Engineer: How does a binder grip a site where exposed backbone and hydrophobic side chains lie among charged residues? The target is a DUF6471 domain-containing protein from Bacillota.

Target sequence: MNDLKKELKSQMALKGITFTQVIEEMNNRRSKDNQTTIQNINNKITRGTIKYSEVLEILDILSLKVVWLPKED

Starting minibinder: GELLWQSPPIEFGDFSVWLMLIGDKYEVRARDRRTGDRYRLRFRTDNPNIFLISFDADTKILFLKVGDVFYALQLDPQ

Predicted structure:
């Protein structure tokens, strides 16, 4: 299991939010032409092919902020 | 700087991604297994609890968790 899947399980459990609820909220924010499913997102997480924008959506729904890290050298 | 520690690679799609501690800086490297293209980024943190979360093959943006904080980093071609 990659670290994303483990972390999402932990955060969802901490906040009492199900993965189904996360996907429902993603779809509420997205246009009718850009709907997704729990299966599609799970497959992307398992395969390690989830997009940056998709990770941002999920973290925002879970009220987690993302900080851009300054580069060195 | 001196290589002090290196993680095993983690697979994200067609990319292998791993973390190194070189001197006082961490370095993330990514390699496209199909093309051999390589990417890297260096960063500094005092917190050793670093987890590679996801890697977007199109943007070369890595999400990682350091302690309790999520960070985004864009890797540069090597």
């Amino acid at each position: 299991m990659n670290d994303l899947k483990k972390e999402l399980k932990s955060q969802m459990a901490l906040k009492g939010i199900t993965f189904t609820q996360v996907i429902e909220e993603m779809n509420n924010r997205r246009s009718k032409d850009n709907q997704t499913t729990i299966q599609n997102i799970n497959n992307k997480i398992t395969r390690g092919t989830i997009k940056y924008s998709e990770v941002l959506e999920i973290l925002d729904i879970l009220s987690l902020k993302v900080v851009w890290l300054p580069k060195e050298d | 700087g001196e290589l002090l520690w290196q993680s095993p690679p983690i697979e994200f799609g067609d990319f292998s991604v791993w973390l190194m501690l070189i001197g006082d800086k961490y370095e993330v490297r990514a390699r496209d297994r199909r093309t051999g293209d390589r990417y890297r980024l260096r960063f500094r943190t005092d917190n050793p609890n670093i987890f590679l979360i996801s890697f977007d093959a199109d943007t070369k943006i890595l999400f990682l968790k350091v302690g309790d904080v999520f960070y985004a980093l864009q890797l540069d071609p090597q």

Analyst: It has to pair with that backbone and cover the hydrophobic groups without stranding a charge. All structures and binding outcomes here are computed predictions, not measurements. Each round is compared with the parent, the best design so far.

Engineer: Does the binder's Gly13Ala variant bind more tightly than the start?

Analyst: No, about as tightly in the prediction. Either loop residue forms a backbone hydrogen bond with target Arg47. Binder Phe51 loses contact with target Asp3, at no evident cost.

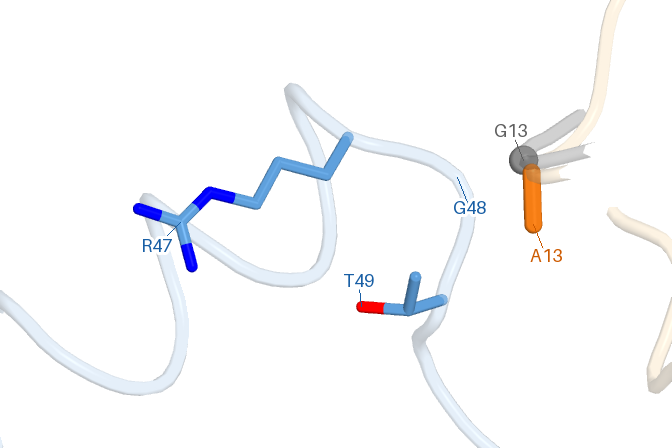
Gly13Ala beside target Arg47 and Gly48, with the old residue gray, the new one orange and the target's residues blue. Each close-up shows one of several predicted models, with close polar atoms joined by dashes; some don't hold up in repeat predictions, and the text doesn't count them.

Engineer: Is Phe43Lys predicted to bind more strongly?

Analyst: No, it is predicted to bind far more weakly. The phenylalanine in strand 5 rests against target Leu69. The variant has no reliable modelled pose, so I can only infer that a charge suits this hydrophobic contact poorly.

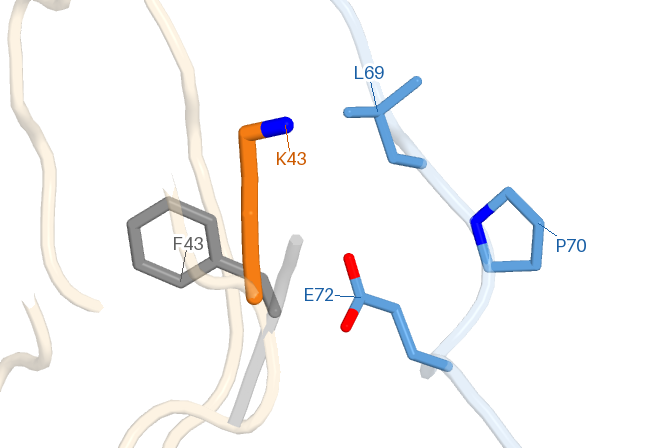
Phe43Lys with target Leu69, Pro70 and Glu72.

Engineer: After Leu41Ala, is binding more or less avid?

Analyst: Far more avid, by prediction, and this becomes the parent. Both residues touch target Lys71 from strand 5. Binder Arg44 gains a salt bridge to target Glu72, and binder Phe63 and Leu64 reach target Leu4 and Leu69 respectively, though some other packing is lost. The smaller side chain may let the sheet settle better.

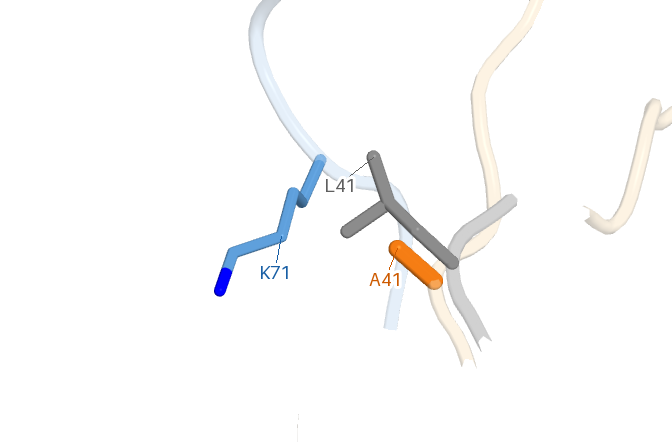
Leu41Ala with target Lys71.

Engineer: Does Asp76Glu bind more tightly than this parent?

Analyst: No, less tightly, as modelled. Either acid in this loop pairs with target Lys71, but binder Gln74 loses its backbone hydrogen bond to that lysine. The extra methylene may disturb the spacing.

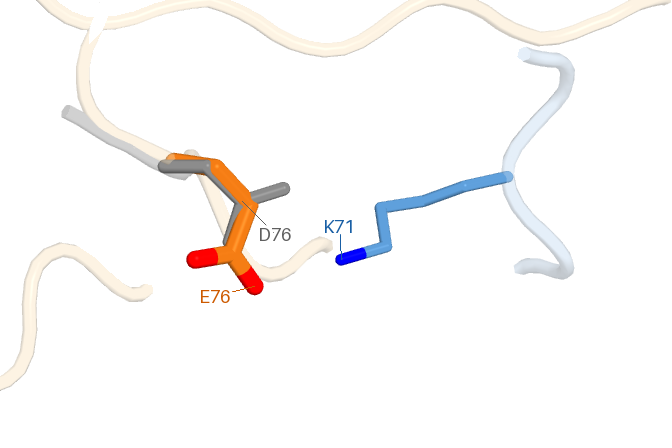
Asp76Glu with target Lys71.

Engineer: Is Phe55Ile expected to strengthen binding?

Analyst: No, predicted binding is comparable. The strand 6 phenylalanine only grazes target Gly48 and Ile50. With isoleucine, a backbone hydrogen bond forms to that glycine and binder Phe12 and Ser54 gain contacts, but binder Phe63 leaves target Tyr52. The changes may cancel.

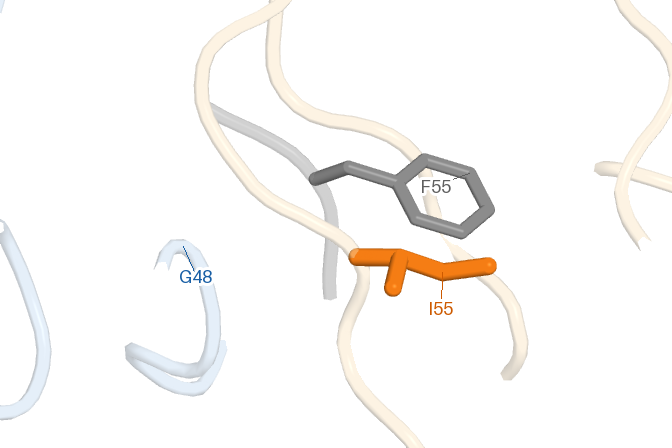
Phe55Ile with target Gly48.

Engineer: Does Ala72Ser make binding more or less avid?

Analyst: More avid, the prediction suggests, and it is carried forward. This strand 8 residue still pairs with the backbone of target Val67 and Leu69 and lies against target Tyr52 and Trp68. Its new hydroxyl hydrogen-bonds to the tyrosine, plausibly outweighing the packing that binder Phe63 loses.

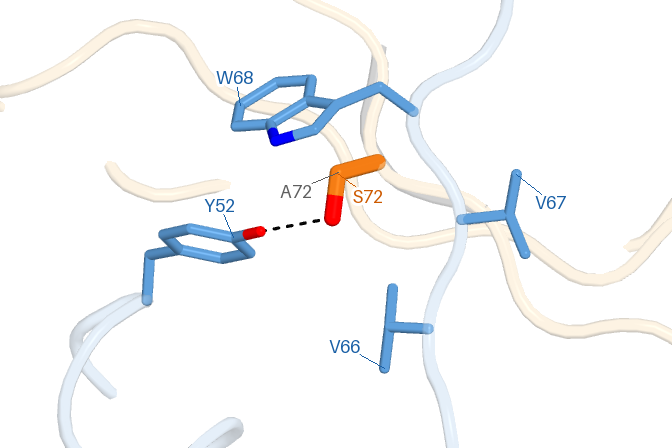
Ala72Ser with target Tyr52, Val67 and Trp68.

Engineer: Does Phe51Arg tighten binding?

Analyst: Yes, computed binding is tighter, making this the parent. The phenylalanine in strand 6 has no lasting contact, whereas arginine forms salt bridges with Asp3 and Glu7 on a target helix. A positive charge seems a better match for that acidic patch.

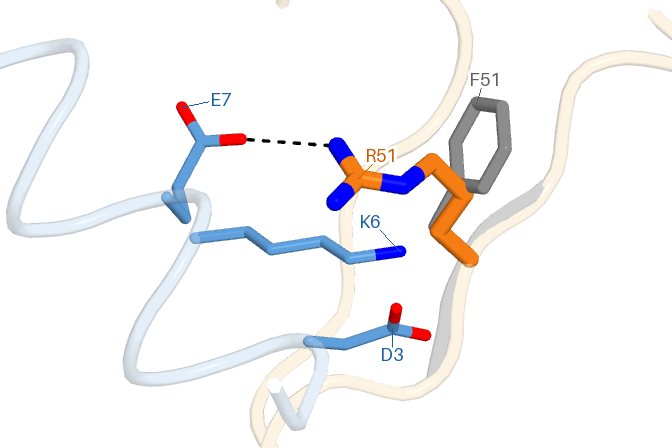
Phe51Arg with target Asp3, Lys6 and Glu7.

Engineer: Is Asp76Trp predicted to bind more strongly?

Analyst: No, more weakly in the prediction. Tryptophan leans on target Lys71 but cannot replace the salt bridge. Binder Ala41 and Leu73 also lose that lysine, and binder Arg44 loses its bridge to target Glu72, suggesting that the bulky ring disrupts its surroundings.

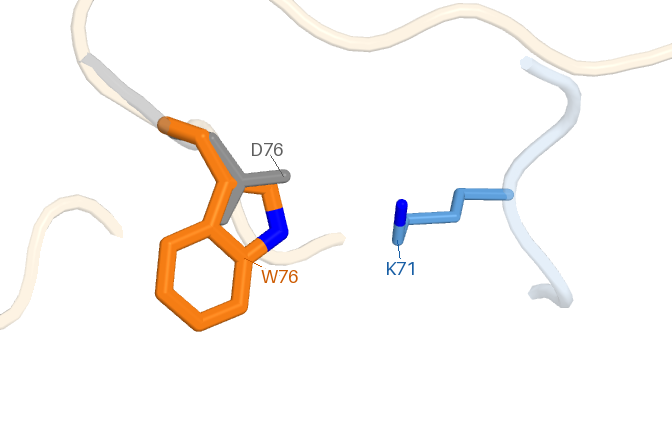
Asp76Trp with target Lys71.

Engineer: After Ile61Val+Ser72Ala, is binding more or less avid?

Analyst: Far less avid, as computed. Both positions still touch target Tyr52 and Trp68, but the hydrogen bond to the tyrosine disappears, and valine offers less bulk from strand 7. The earlier serine result suggests that losing the hydroxyl matters, though the valine's share is not isolated.

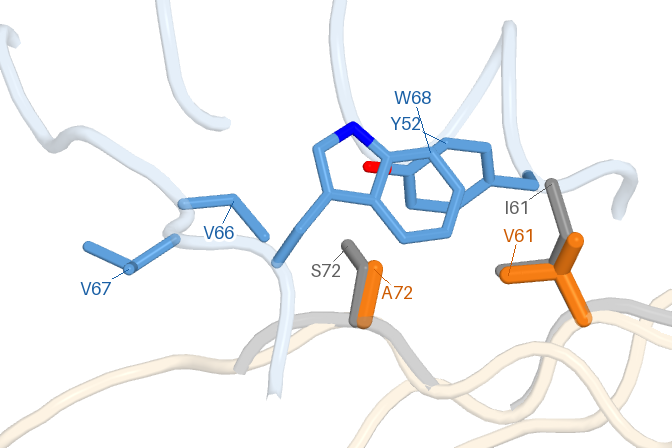
Ile61Val+Ser72Ala with target Tyr52 and Trp68.

Engineer: Does Leu73Val bind more tightly than the parent?

Analyst: No, about as tightly, by prediction. The shorter side chain still reaches target Leu69 and Lys71 from strand 8, which seems sufficient. The parent keeps leucine.

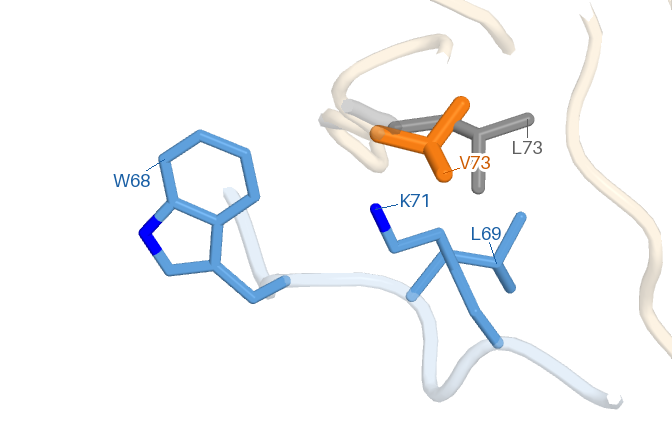
Leu73Val with target Trp68, Leu69 and Lys71.

Engineer: Should we expect stronger binding from Leu52Phe+Leu64Phe?

Analyst: No, modelled binding is weaker. Binder position 52 still only brushes target Asp3, and position 64 still meets target Leu69. Binder Phe70 gains target Leu64, but binder Leu73 loses target Leu69. Crowding there is possible, although neither substitution can be blamed alone.

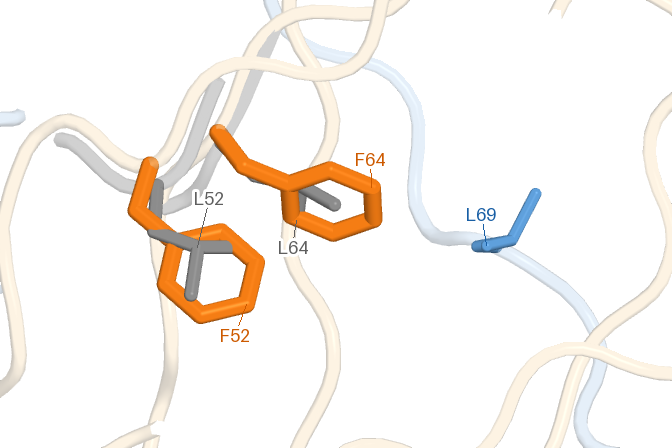
Leu52Phe+Leu64Phe with target Leu69.

Engineer: With Lys25Asn, does the binder hold on more or less avidly?

Analyst: Apparently neither; predicted binding looks unchanged. Both side chains contact target Glu72 from strand 4. Binder Arg44 loses its salt bridge to that glutamate, so the bridge may be dispensable.

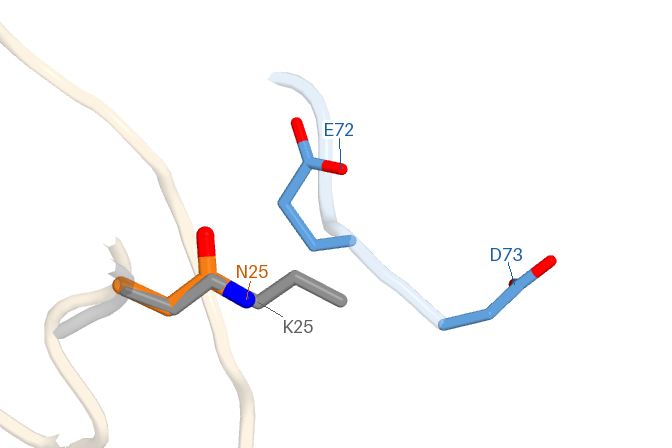
Lys25Asn with target Glu72 and Asp73.

Engineer: Does Arg51Asn bind more tightly?

Analyst: No, about as tightly in the model, although the bridges to target Asp3 and Glu7 vanish and asparagine finds no steady partner. That weakens the charge explanation for Phe51Arg. Replacing phenylalanine with something polar may be what counts, but the contacts do not settle it. Arginine stays.

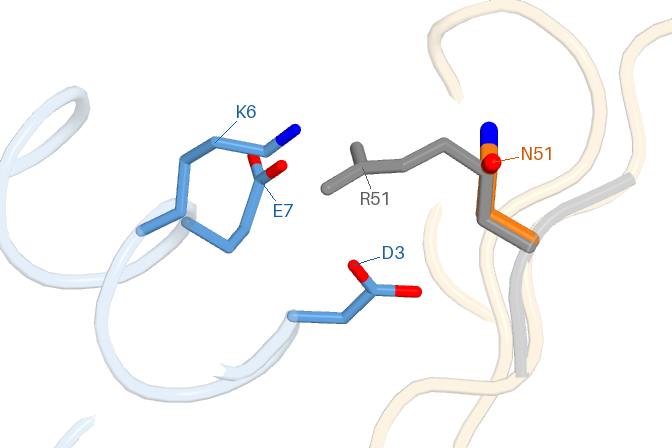
Arg51Asn with target Asp3, Lys6 and Glu7.

Engineer: Is Tyr71His predicted to bind more strongly?

Analyst: No, the prediction is comparable. Either ring lies across target Val67 and Leu69 from strand 8, so this contact does not seem to require tyrosine.

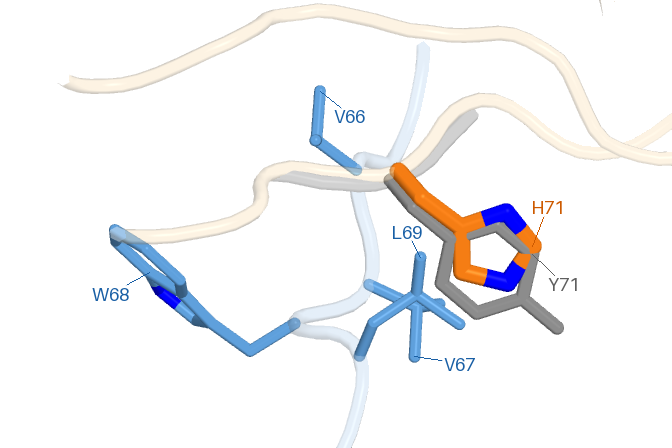
Tyr71His with target Val67 and Leu69.

Engineer: After Phe70Ile, is binding more or less avid?

Analyst: Less avid, as modelled. The strand 8 phenylalanine touches target Glu7, Gln11 and Val66. Isoleucine keeps the valine contact and the backbone bond to target Val67, but trades the other two for target Leu59. Binder Ser72 also loses target Tyr52, while binder Phe63 gains packing.

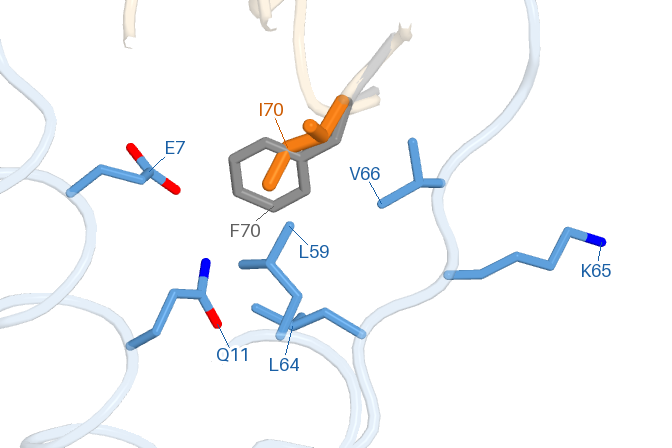
Phe70Ile with target Glu7, Gln11, Leu59 and Val66.

Engineer: Does Phe70Leu bind more tightly than the parent?

Analyst: No, less tightly, by prediction. The backbone bond survives, but leucine meets target Leu59 and Leu64 in place of the ring's partners. Both aliphatic replacements lose target Glu7 and Gln11, suggesting that the ring's reach toward that helix matters.

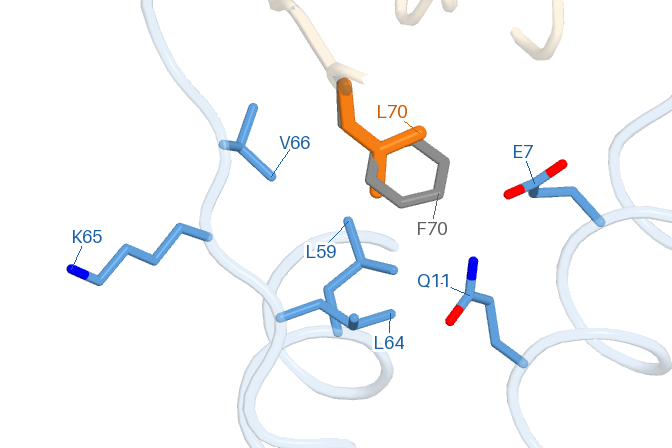
Phe70Leu with target Glu7, Gln11, Leu59 and Leu64.

Engineer: Is Ile53Leu+Tyr71Lys expected to bind more strongly?

Analyst: Yes, computed binding is stronger, and both enter the parent. In strand 6, leucine keeps contact with target Leu4 and adds target Asp3, while binder Phe63 regains target Leu4. Lysine covers target Val67 and Leu69 as tyrosine does, presumably with its hydrocarbon stem. Neither substitution can be credited separately.

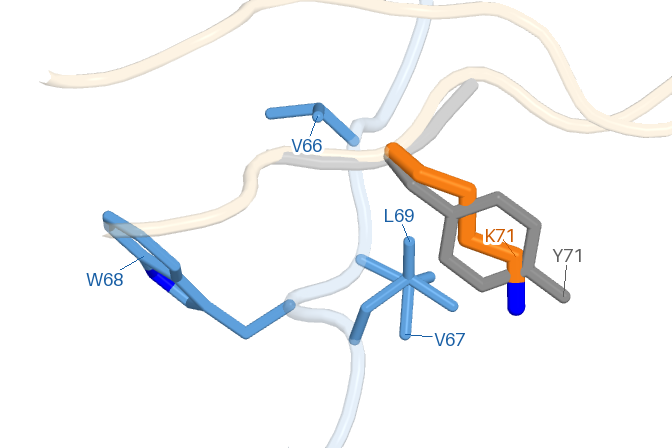
Tyr71Lys with target Val67 and Leu69.

Engineer: After Lys71Arg in the binder, is binding more or less avid?

Analyst: Neither, the prediction suggests, so lysine stays. Arginine keeps the same packing and adds hydrogen bonds to the backbone of target Val67 and Trp68. The contacts do not explain why these bring no gain.

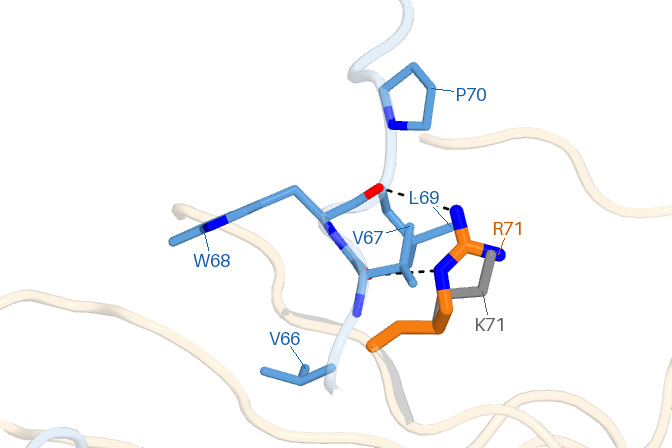
Binder Lys71Arg with target Val67, Trp68 and Leu69.

Engineer: Which design ranks best overall?

Analyst: The one carrying Leu41Ala+Phe51Arg+Ile53Leu+Tyr71Lys+Ala72Ser. It is predicted to bind far better than the start, with a confidently modelled interface.

Its sequence: GELLWQSPPIEFGDFSVWLMLIGDKYEVRARDRRTGDRYRARFRTDNPNIRLLSFDADTKILFLKVGDVFKSLQLDPQ

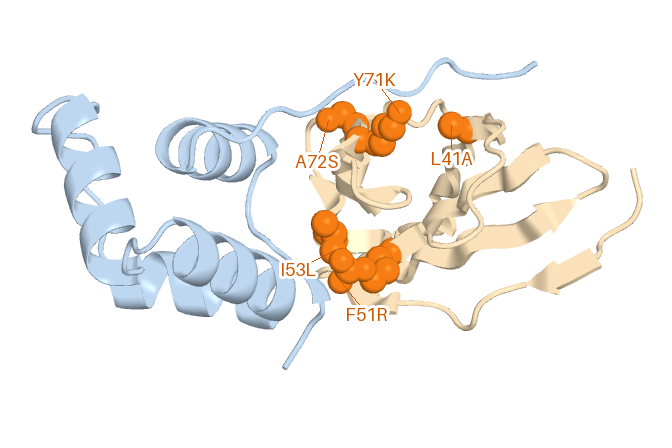
The whole final complex, with the target pale blue, the binder pale orange and side chains that differ from the start as orange spheres.

Engineer: What does this target want from a binder?

Analyst: The predictions favor a strand that pairs with the backbone of target Val67 and Leu69, with an aromatic ring at binder position 70 and a small hydroxyl at 72 for target Tyr52. Around it they favor hydrophobic cover: binder Phe43 on target Leu69, binder Ile61 on target Tyr52 and Trp68, and binder Leu53 and Phe63 on target Leu4. Beside target Lys71, they prefer a small residue at binder position 41 and a short acid at 76.

Binder position 51 fares better with a polar residue than with phenylalanine, while 13, 25, 55, 71 and 73 tolerate the alternatives tried. The predictions argue against lysine at binder position 43, isoleucine or leucine at 70, larger residues at 76, and the pairs Ile61Val+Ser72Ala and Leu52Phe+Leu64Phe.